The target is ornithine decarboxylase antizyme from Strongyloidea, a group of nematodes, and the sequence used here may represent a single domain. The binding site lies mainly along a helical surface that mixes hydrophobic and charged side chains.

Target sequence: YSIVCVIFSSELSSVLNFKVTHRVGVVAKEWRWVMVDPKTLALIIPIDQNPKSISRERFVSLLEYCEEELGVERILAVFNRPEMSEGFPRTLRYVGFRVLPPDAVPTPFSSDNFFVMSYHV

Starting minibinder, 90 residues: SEEEDKKLAKEIEAQNKRISSFIKRLAKISPNKKKMDEILKNYDSSFSSILKRYKNGEDTIEEMFDDFFDEVEKALKQAKKVLEEDLKQQ

Target V4, I7 and F8 form a hydrophobic patch at one end of the site, and V15 and F18 form another farther along. Target E11 and S14 lie between them, with K19, H22, R23 and the loop residue K29 beyond. The binder meets this surface with helices 1 and 3.

All structures and binding outcomes described here are computational predictions, and none has been measured. Each candidate is made from, and compared with, the best design so far, called the baseline.

## Candidate 1: R25K

Binder R25, in helix 1, has no consistent contact with the target. Changing it to lysine leaves predicted binding about the same. The lysine makes no lasting contact either, and it preserves the positive charge, which probably explains the tolerance. The starting design remains the baseline.

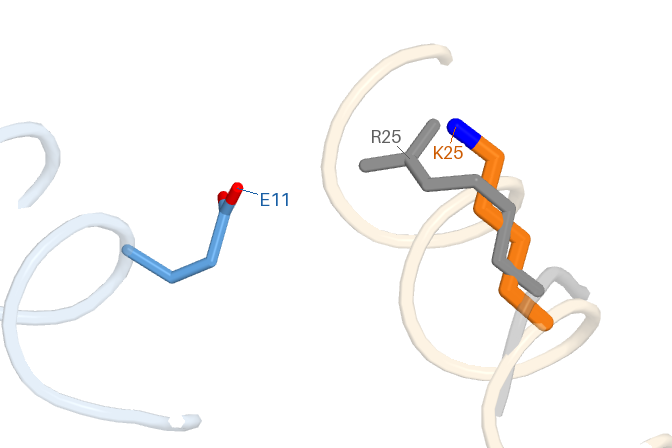
R25K is shown near target E11, with the old side chain in gray, the new one in orange and the target residue in blue. The close-ups each come from a single predicted structure, whose polar contacts are dashed; some don't hold up in repeat predictions, and the text doesn't count them.

## Candidate 2: Q15L

Binder Q15, in helix 1, rests against target F18. Leucine here is predicted to strengthen binding. It meets the same ring, and its hydrocarbon side chain probably suits that nonpolar surface better than a polar amide does. Q15L enters the baseline.

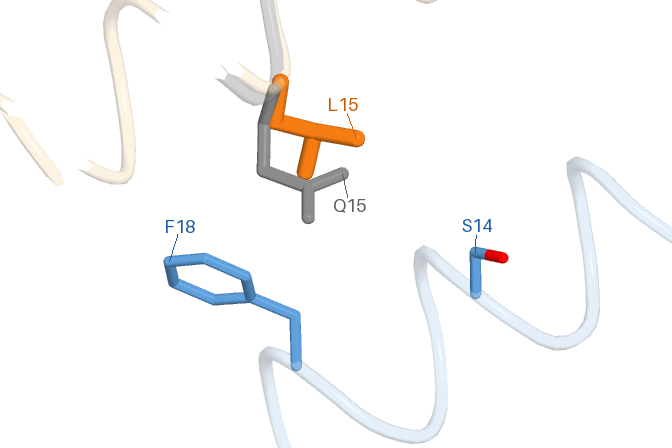
Q15L is shown with target S14 and F18.

## Candidate 3: R18Q+E73Q

Binder R18, in helix 1, forms a salt bridge with target E11 and a hydrogen bond with S14, while binder E73, in helix 3, pairs with target K19. With both changed to glutamine, the modelled interaction gets weaker.

Binder Q18 hydrogen-bonds to target E11, Q73 only grazes target K19, and binder L76 loses contact with target L12. Removing the charge pairs is a plausible cause, although the cost cannot be assigned to either mutation alone. The pair is discarded.

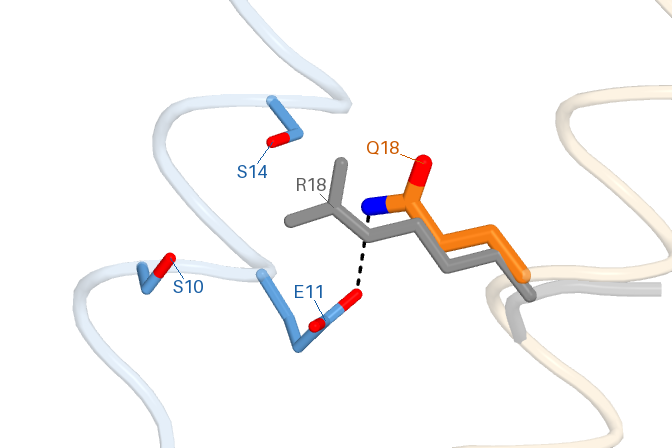
R18Q is shown with target S10, E11 and S14.

## Candidate 4: E84L

Near the end of helix 3, binder E84 lies against target V4. Leucine in its place is predicted to impair binding. It still touches V4 and also reaches target Y1, so the contacts do not explain the loss. E84 stays.

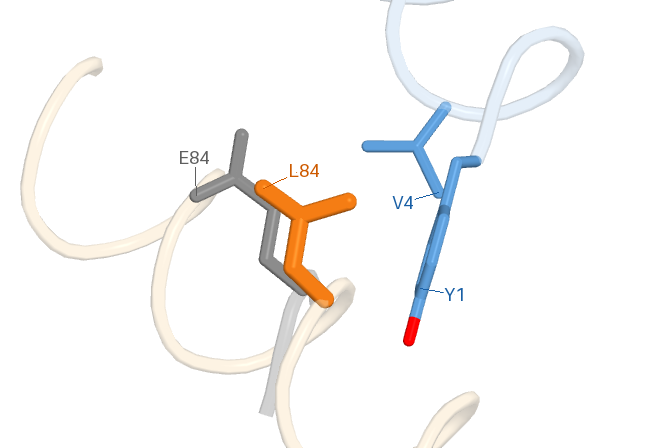
E84L is shown with target Y1 and V4.

## Candidate 5: F22A

Binder F22 extends from helix 1 to meet target I7, F8 and E11. Cutting it back to alanine is predicted to weaken binding greatly, and the binder can no longer be placed reliably on the target. A methyl group probably cannot fill the space occupied by the ring, which suggests that F22 is an anchor. It is retained.

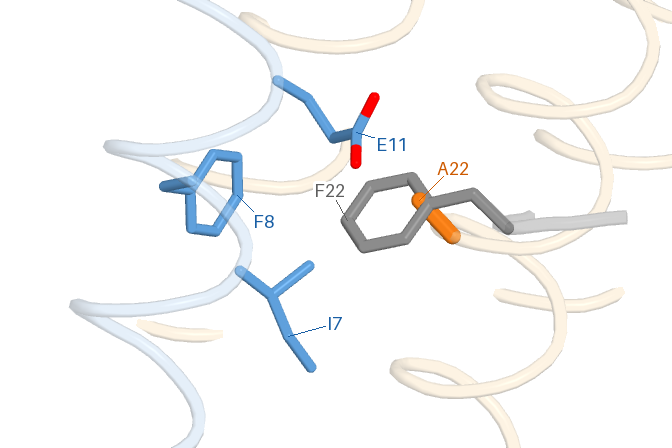
F22A is shown with target I7, F8 and E11.

## Candidate 6: I19V+V72L

Binder I19, in helix 1, brushes target E11 and V15, and binder V72, in helix 3, sits against V15. Shortening the first and enlarging the second gives a candidate that comes out behind in the prediction.

Binder V19 has no persistent target contact, while L72 still meets target V15. The reshaped surface may fit less closely, but either mutation could be responsible. Neither is kept.

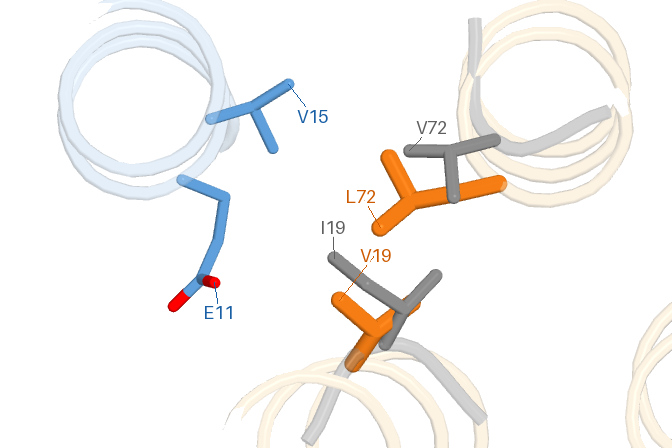
I19V+V72L is shown with target E11 and V15.

## Candidate 7: K80L

Binder K80, in helix 3, lies across target V4 and F8. With leucine here, the modelled interaction gets much weaker. L80 touches only F8, and binder L83 and E84 also lose contact with V4.

Lysine carries a long hydrocarbon stem below its charge. The shorter, branched leucine may be unable to reproduce its packing, unsettling this end of the interface. The baseline keeps K80.

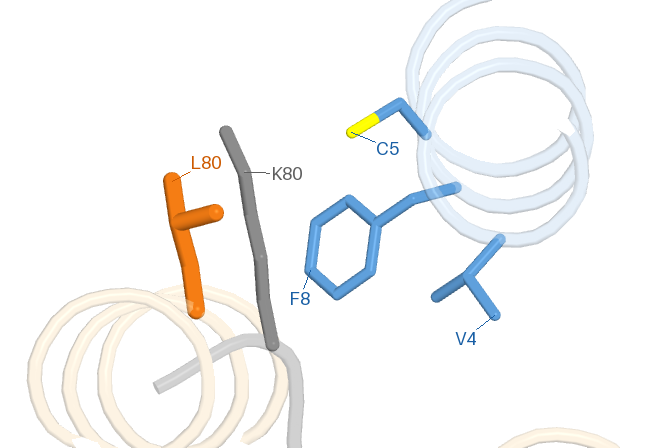
K80L is shown with target V4, C5 and F8.

## Candidate 8: D66T

Binder D66, in helix 3, forms a salt bridge with target R23. Threonine leaves predicted binding essentially unchanged, although it makes no regular target contact. The bridge apparently contributes little, as often happens when water competes for charged groups. The mutation is not adopted.

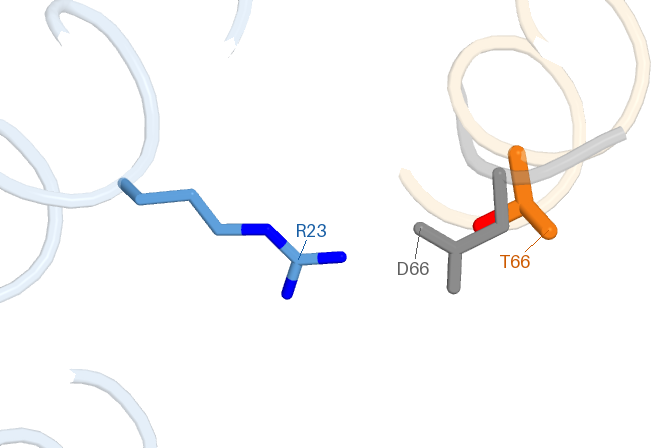
D66T is shown with target R23.

## Candidate 9: F69D

Binder F69, in helix 3, nestles among target V15, F18 and K19. Aspartate is predicted to impair binding severely. D69 gains a salt bridge with K19 but does not reach V15 or F18, and binder E11 also loses contact with target F18. The new charge pair probably cannot repay the loss of nonpolar packing and the cost of placing a carboxylate beside a hydrophobic patch. The baseline is unchanged.

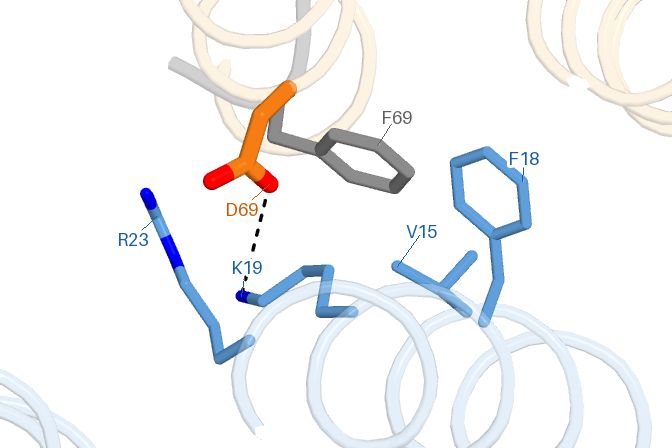
F69D is shown with target V15, F18, K19 and R23.

## Candidate 10: R18Q+F65Y

Binder R18 pairs with target E11 and hydrogen-bonds to S14, while binder F65, in helix 3, contacts target F18, K19, H22 and R23. The double mutation is predicted to improve binding.

Binder Q18 keeps the hydrogen bond to target S14, and Y65 rests on target F18 and H22. Target E11 now packs against binder I19 and forms a salt bridge with binder R25. Meanwhile, binder E62, D66 and V72 lose their respective contacts with target H22, R23 and V15.

R25 may compensate for the missing arginine, and tyrosine may suit a partly polar environment while preserving ring packing. Neither mutation is tested alone, so the gain belongs to the pair. Both join Q15L in the baseline.

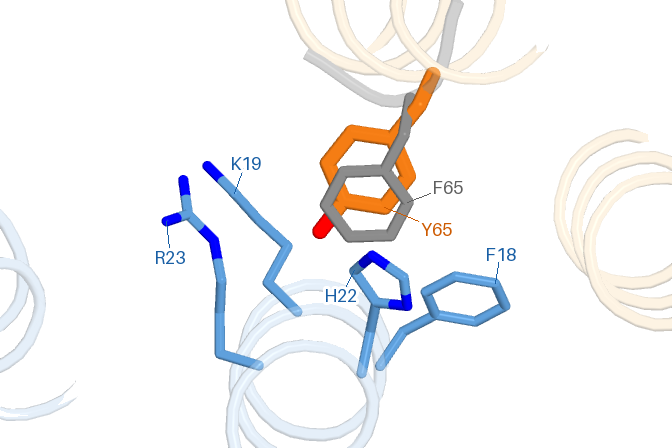
F65Y is shown with target F18, K19, H22 and R23.

## Candidate 11: E4D

Binder E4, early in helix 1, lies against target K29 and forms a salt bridge with it. The aspartate variant comes out about level in the prediction. The shorter side chain keeps the bridge without the packing, suggesting that this packing matters little. E4 remains.

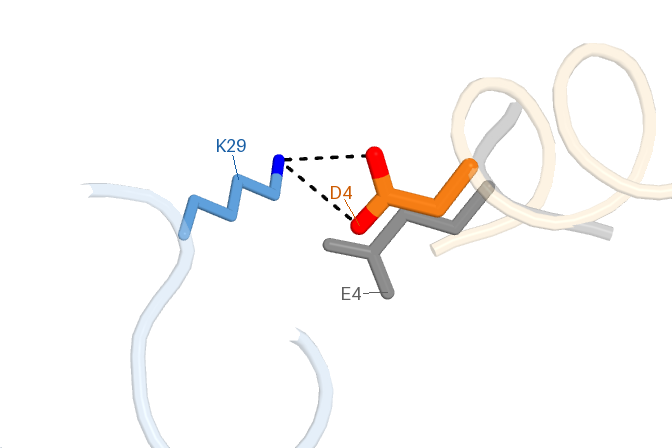
E4D is shown with target K29.

## Candidate 12: F69I

Isoleucine replaces binder F69, whose ring contacts target V15, F18 and K19. The modelled interaction gets stronger. I69 retains the contacts with F18 and K19, while binder V72 regains target V15. Binder F68 now meets target F18, and binder E62 recovers its hydrogen bond to target H22, although binder L8 loses contact with that histidine.

A smaller hydrophobic side chain may let its neighbors settle against the target. Taken with F69D, the result suggests that this position needs nonpolar character but not necessarily a ring. F69I is carried forward.

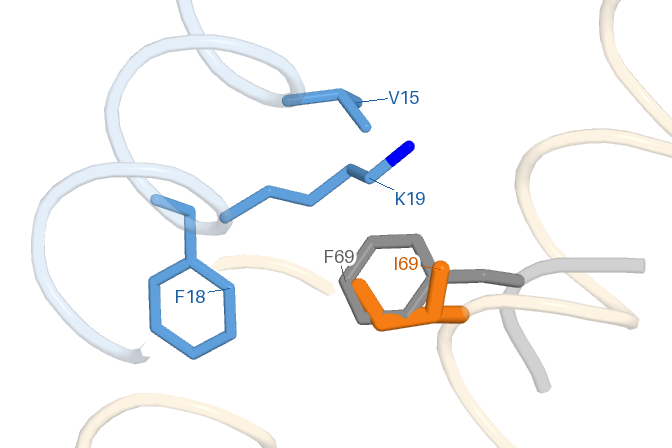
F69I is shown with target V15, F18 and K19.

## Candidate 13: E4D

In the updated baseline, binder E4 touches target K29 without a salt bridge. Aspartate again makes no appreciable difference to predicted binding. D4 trades the packing for a bridge, and binder L83 loses contact with target I7. Either acidic residue seems adequate beside this loop, and E4 is kept.

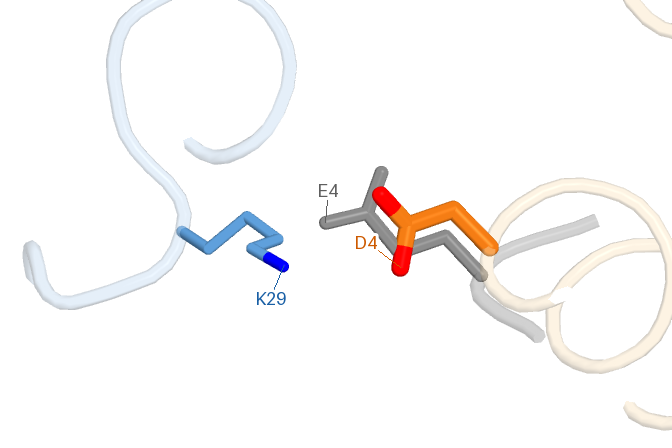
E4D is shown beside target K29.

## Candidate 14: E58K

Binder E58 sits in a loop and has no regular partner on the target. Reversing its charge leaves the modelled interaction much as it was. K58 also finds no partner, probably because it is too distant, and the contact between binder L83 and target I7 lapses without evident cost. The baseline stands.

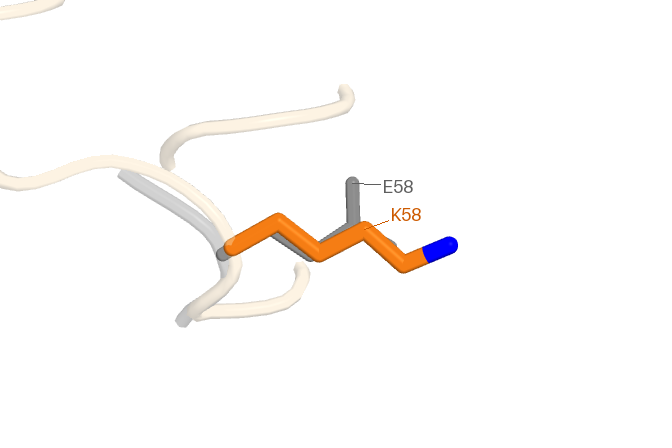
E58K is shown, with no target residue close enough to draw.

## Candidate 15: D37N

Binder D37 belongs to helix 2 and does not engage the target. Asparagine is predicted neither to strengthen nor to weaken binding noticeably. It too stays clear of the interface, which likely explains why removing the charge matters so little. D37 stays.

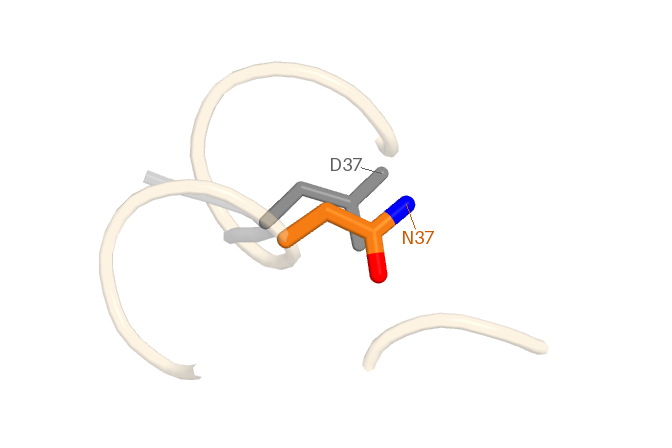
D37N is shown, with no target residue near enough to appear.

## Candidate 16: F68R+E84Q

In helix 3, binder F68 contacts target F18 and binder E84 contacts target V4. The double mutant falls far behind in the prediction, and its position on the target is too uncertain to assign contacts. Putting a charged arginine into aromatic packing is a plausible cause, but E84Q may also contribute, particularly as E84L is unfavorable alone. Both mutations are discarded.

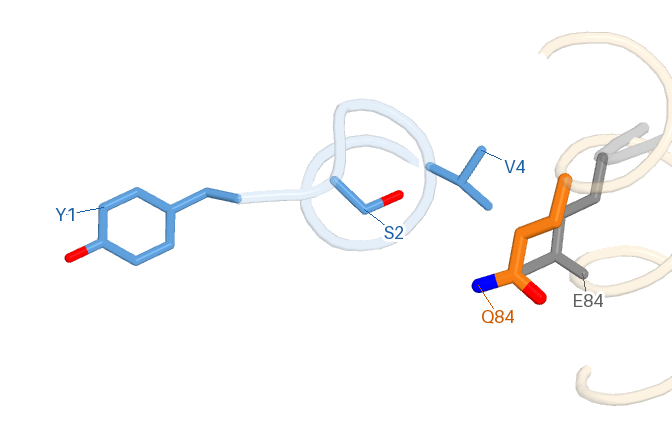
E84Q is shown with target Y1, S2 and V4.

## Candidate 17: K88I

Binder K88, at the end of helix 3, makes no sustained target contact. With isoleucine, predicted binding is about the same. I88 reaches target Y1, while binder L83 loses contact with target I7. These changes may offset each other, or both may be minor. The mutation is not retained.

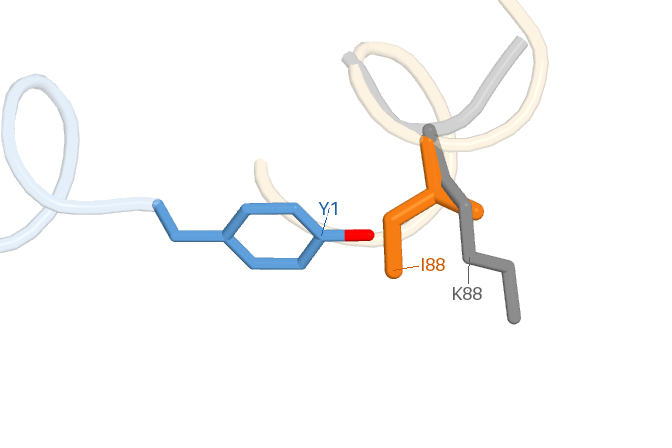
K88I is shown with target Y1.

## Candidate 18: F22R+V72Y

Binder F22 contacts target I7, F8 and E11, and binder V72 contacts target V15. Replacing them with arginine and tyrosine is predicted to weaken binding sharply, and no reliable bound arrangement emerges. Arginine may be a poor substitute for the nonpolar ring, consistent with the sensitivity seen in F22A, and tyrosine may crowd target V15. Their effects cannot be separated, and neither is kept.

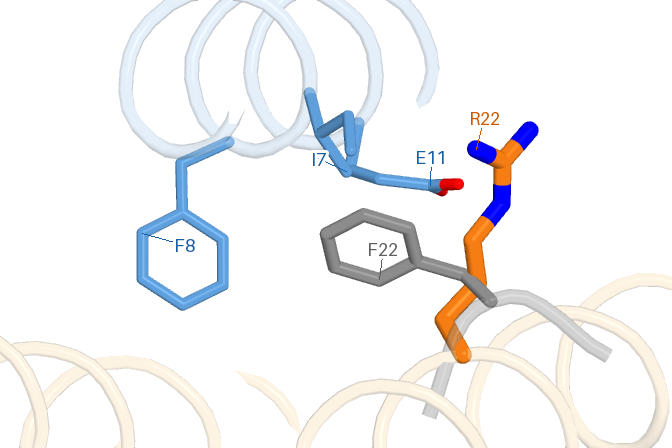
F22R is shown with target I7, F8 and E11.

## The resulting design

The best design is candidate 12, which carries Q15L+R18Q+F65Y+F69I and comes out far ahead of the starting design in the prediction.

Final sequence: SEEEDKKLAKEIEALNKQISSFIKRLAKISPNKKKMDEILKNYDSSFSSILKRYKNGEDTIEEMYDDFIDEVEKALKQAKKVLEEDLKQQ

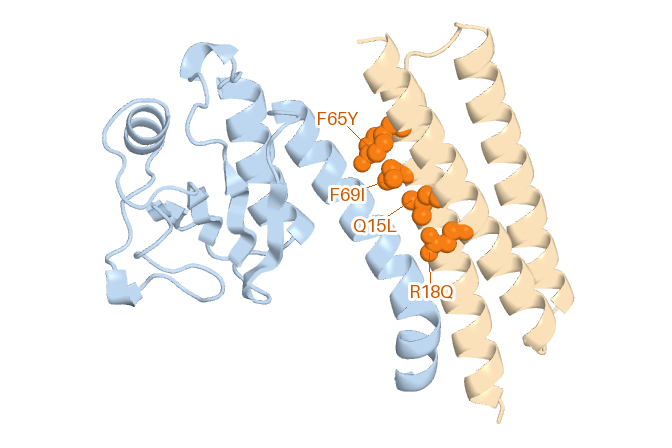
The final complex is shown with the target in pale blue, the binder in pale orange and the side chains that differ from the start as orange spheres.

The predictions favor a binder that covers both hydrophobic patches with well-fitted side chains. Around target V15 and F18, they favor leucine over glutamine at binder position 15 and isoleucine over phenylalanine at 69, alongside aromatic residues at 65 and 68 and a compact valine at 72. Around target V4, I7 and F8, they favor keeping the binder's large F22 ring, the long side chain of K80 and the glutamate at 84.

Polar contacts complete the modelled interface: binder Q18 with target S14, binder R25 with target E11, binder E62 with target H22, and binder E73 with target K19. Q18 and Y65 are supported only as a pair, and the evidence for keeping I19, F68, V72 and E73 also comes from double mutations. The substitutions tried at binder positions 4, 37, 58, 66 and 88 make little predicted difference.

The predictions argue against shrinking binder F22 to alanine, replacing hydrophobic interface residues with charged ones, or assuming that any polar residue beside a hydrophobic patch should become leucine. That exchange is favored at binder position 15 but disfavored at 80 and 84, so side-chain length and shape appear to matter along with hydrophobicity.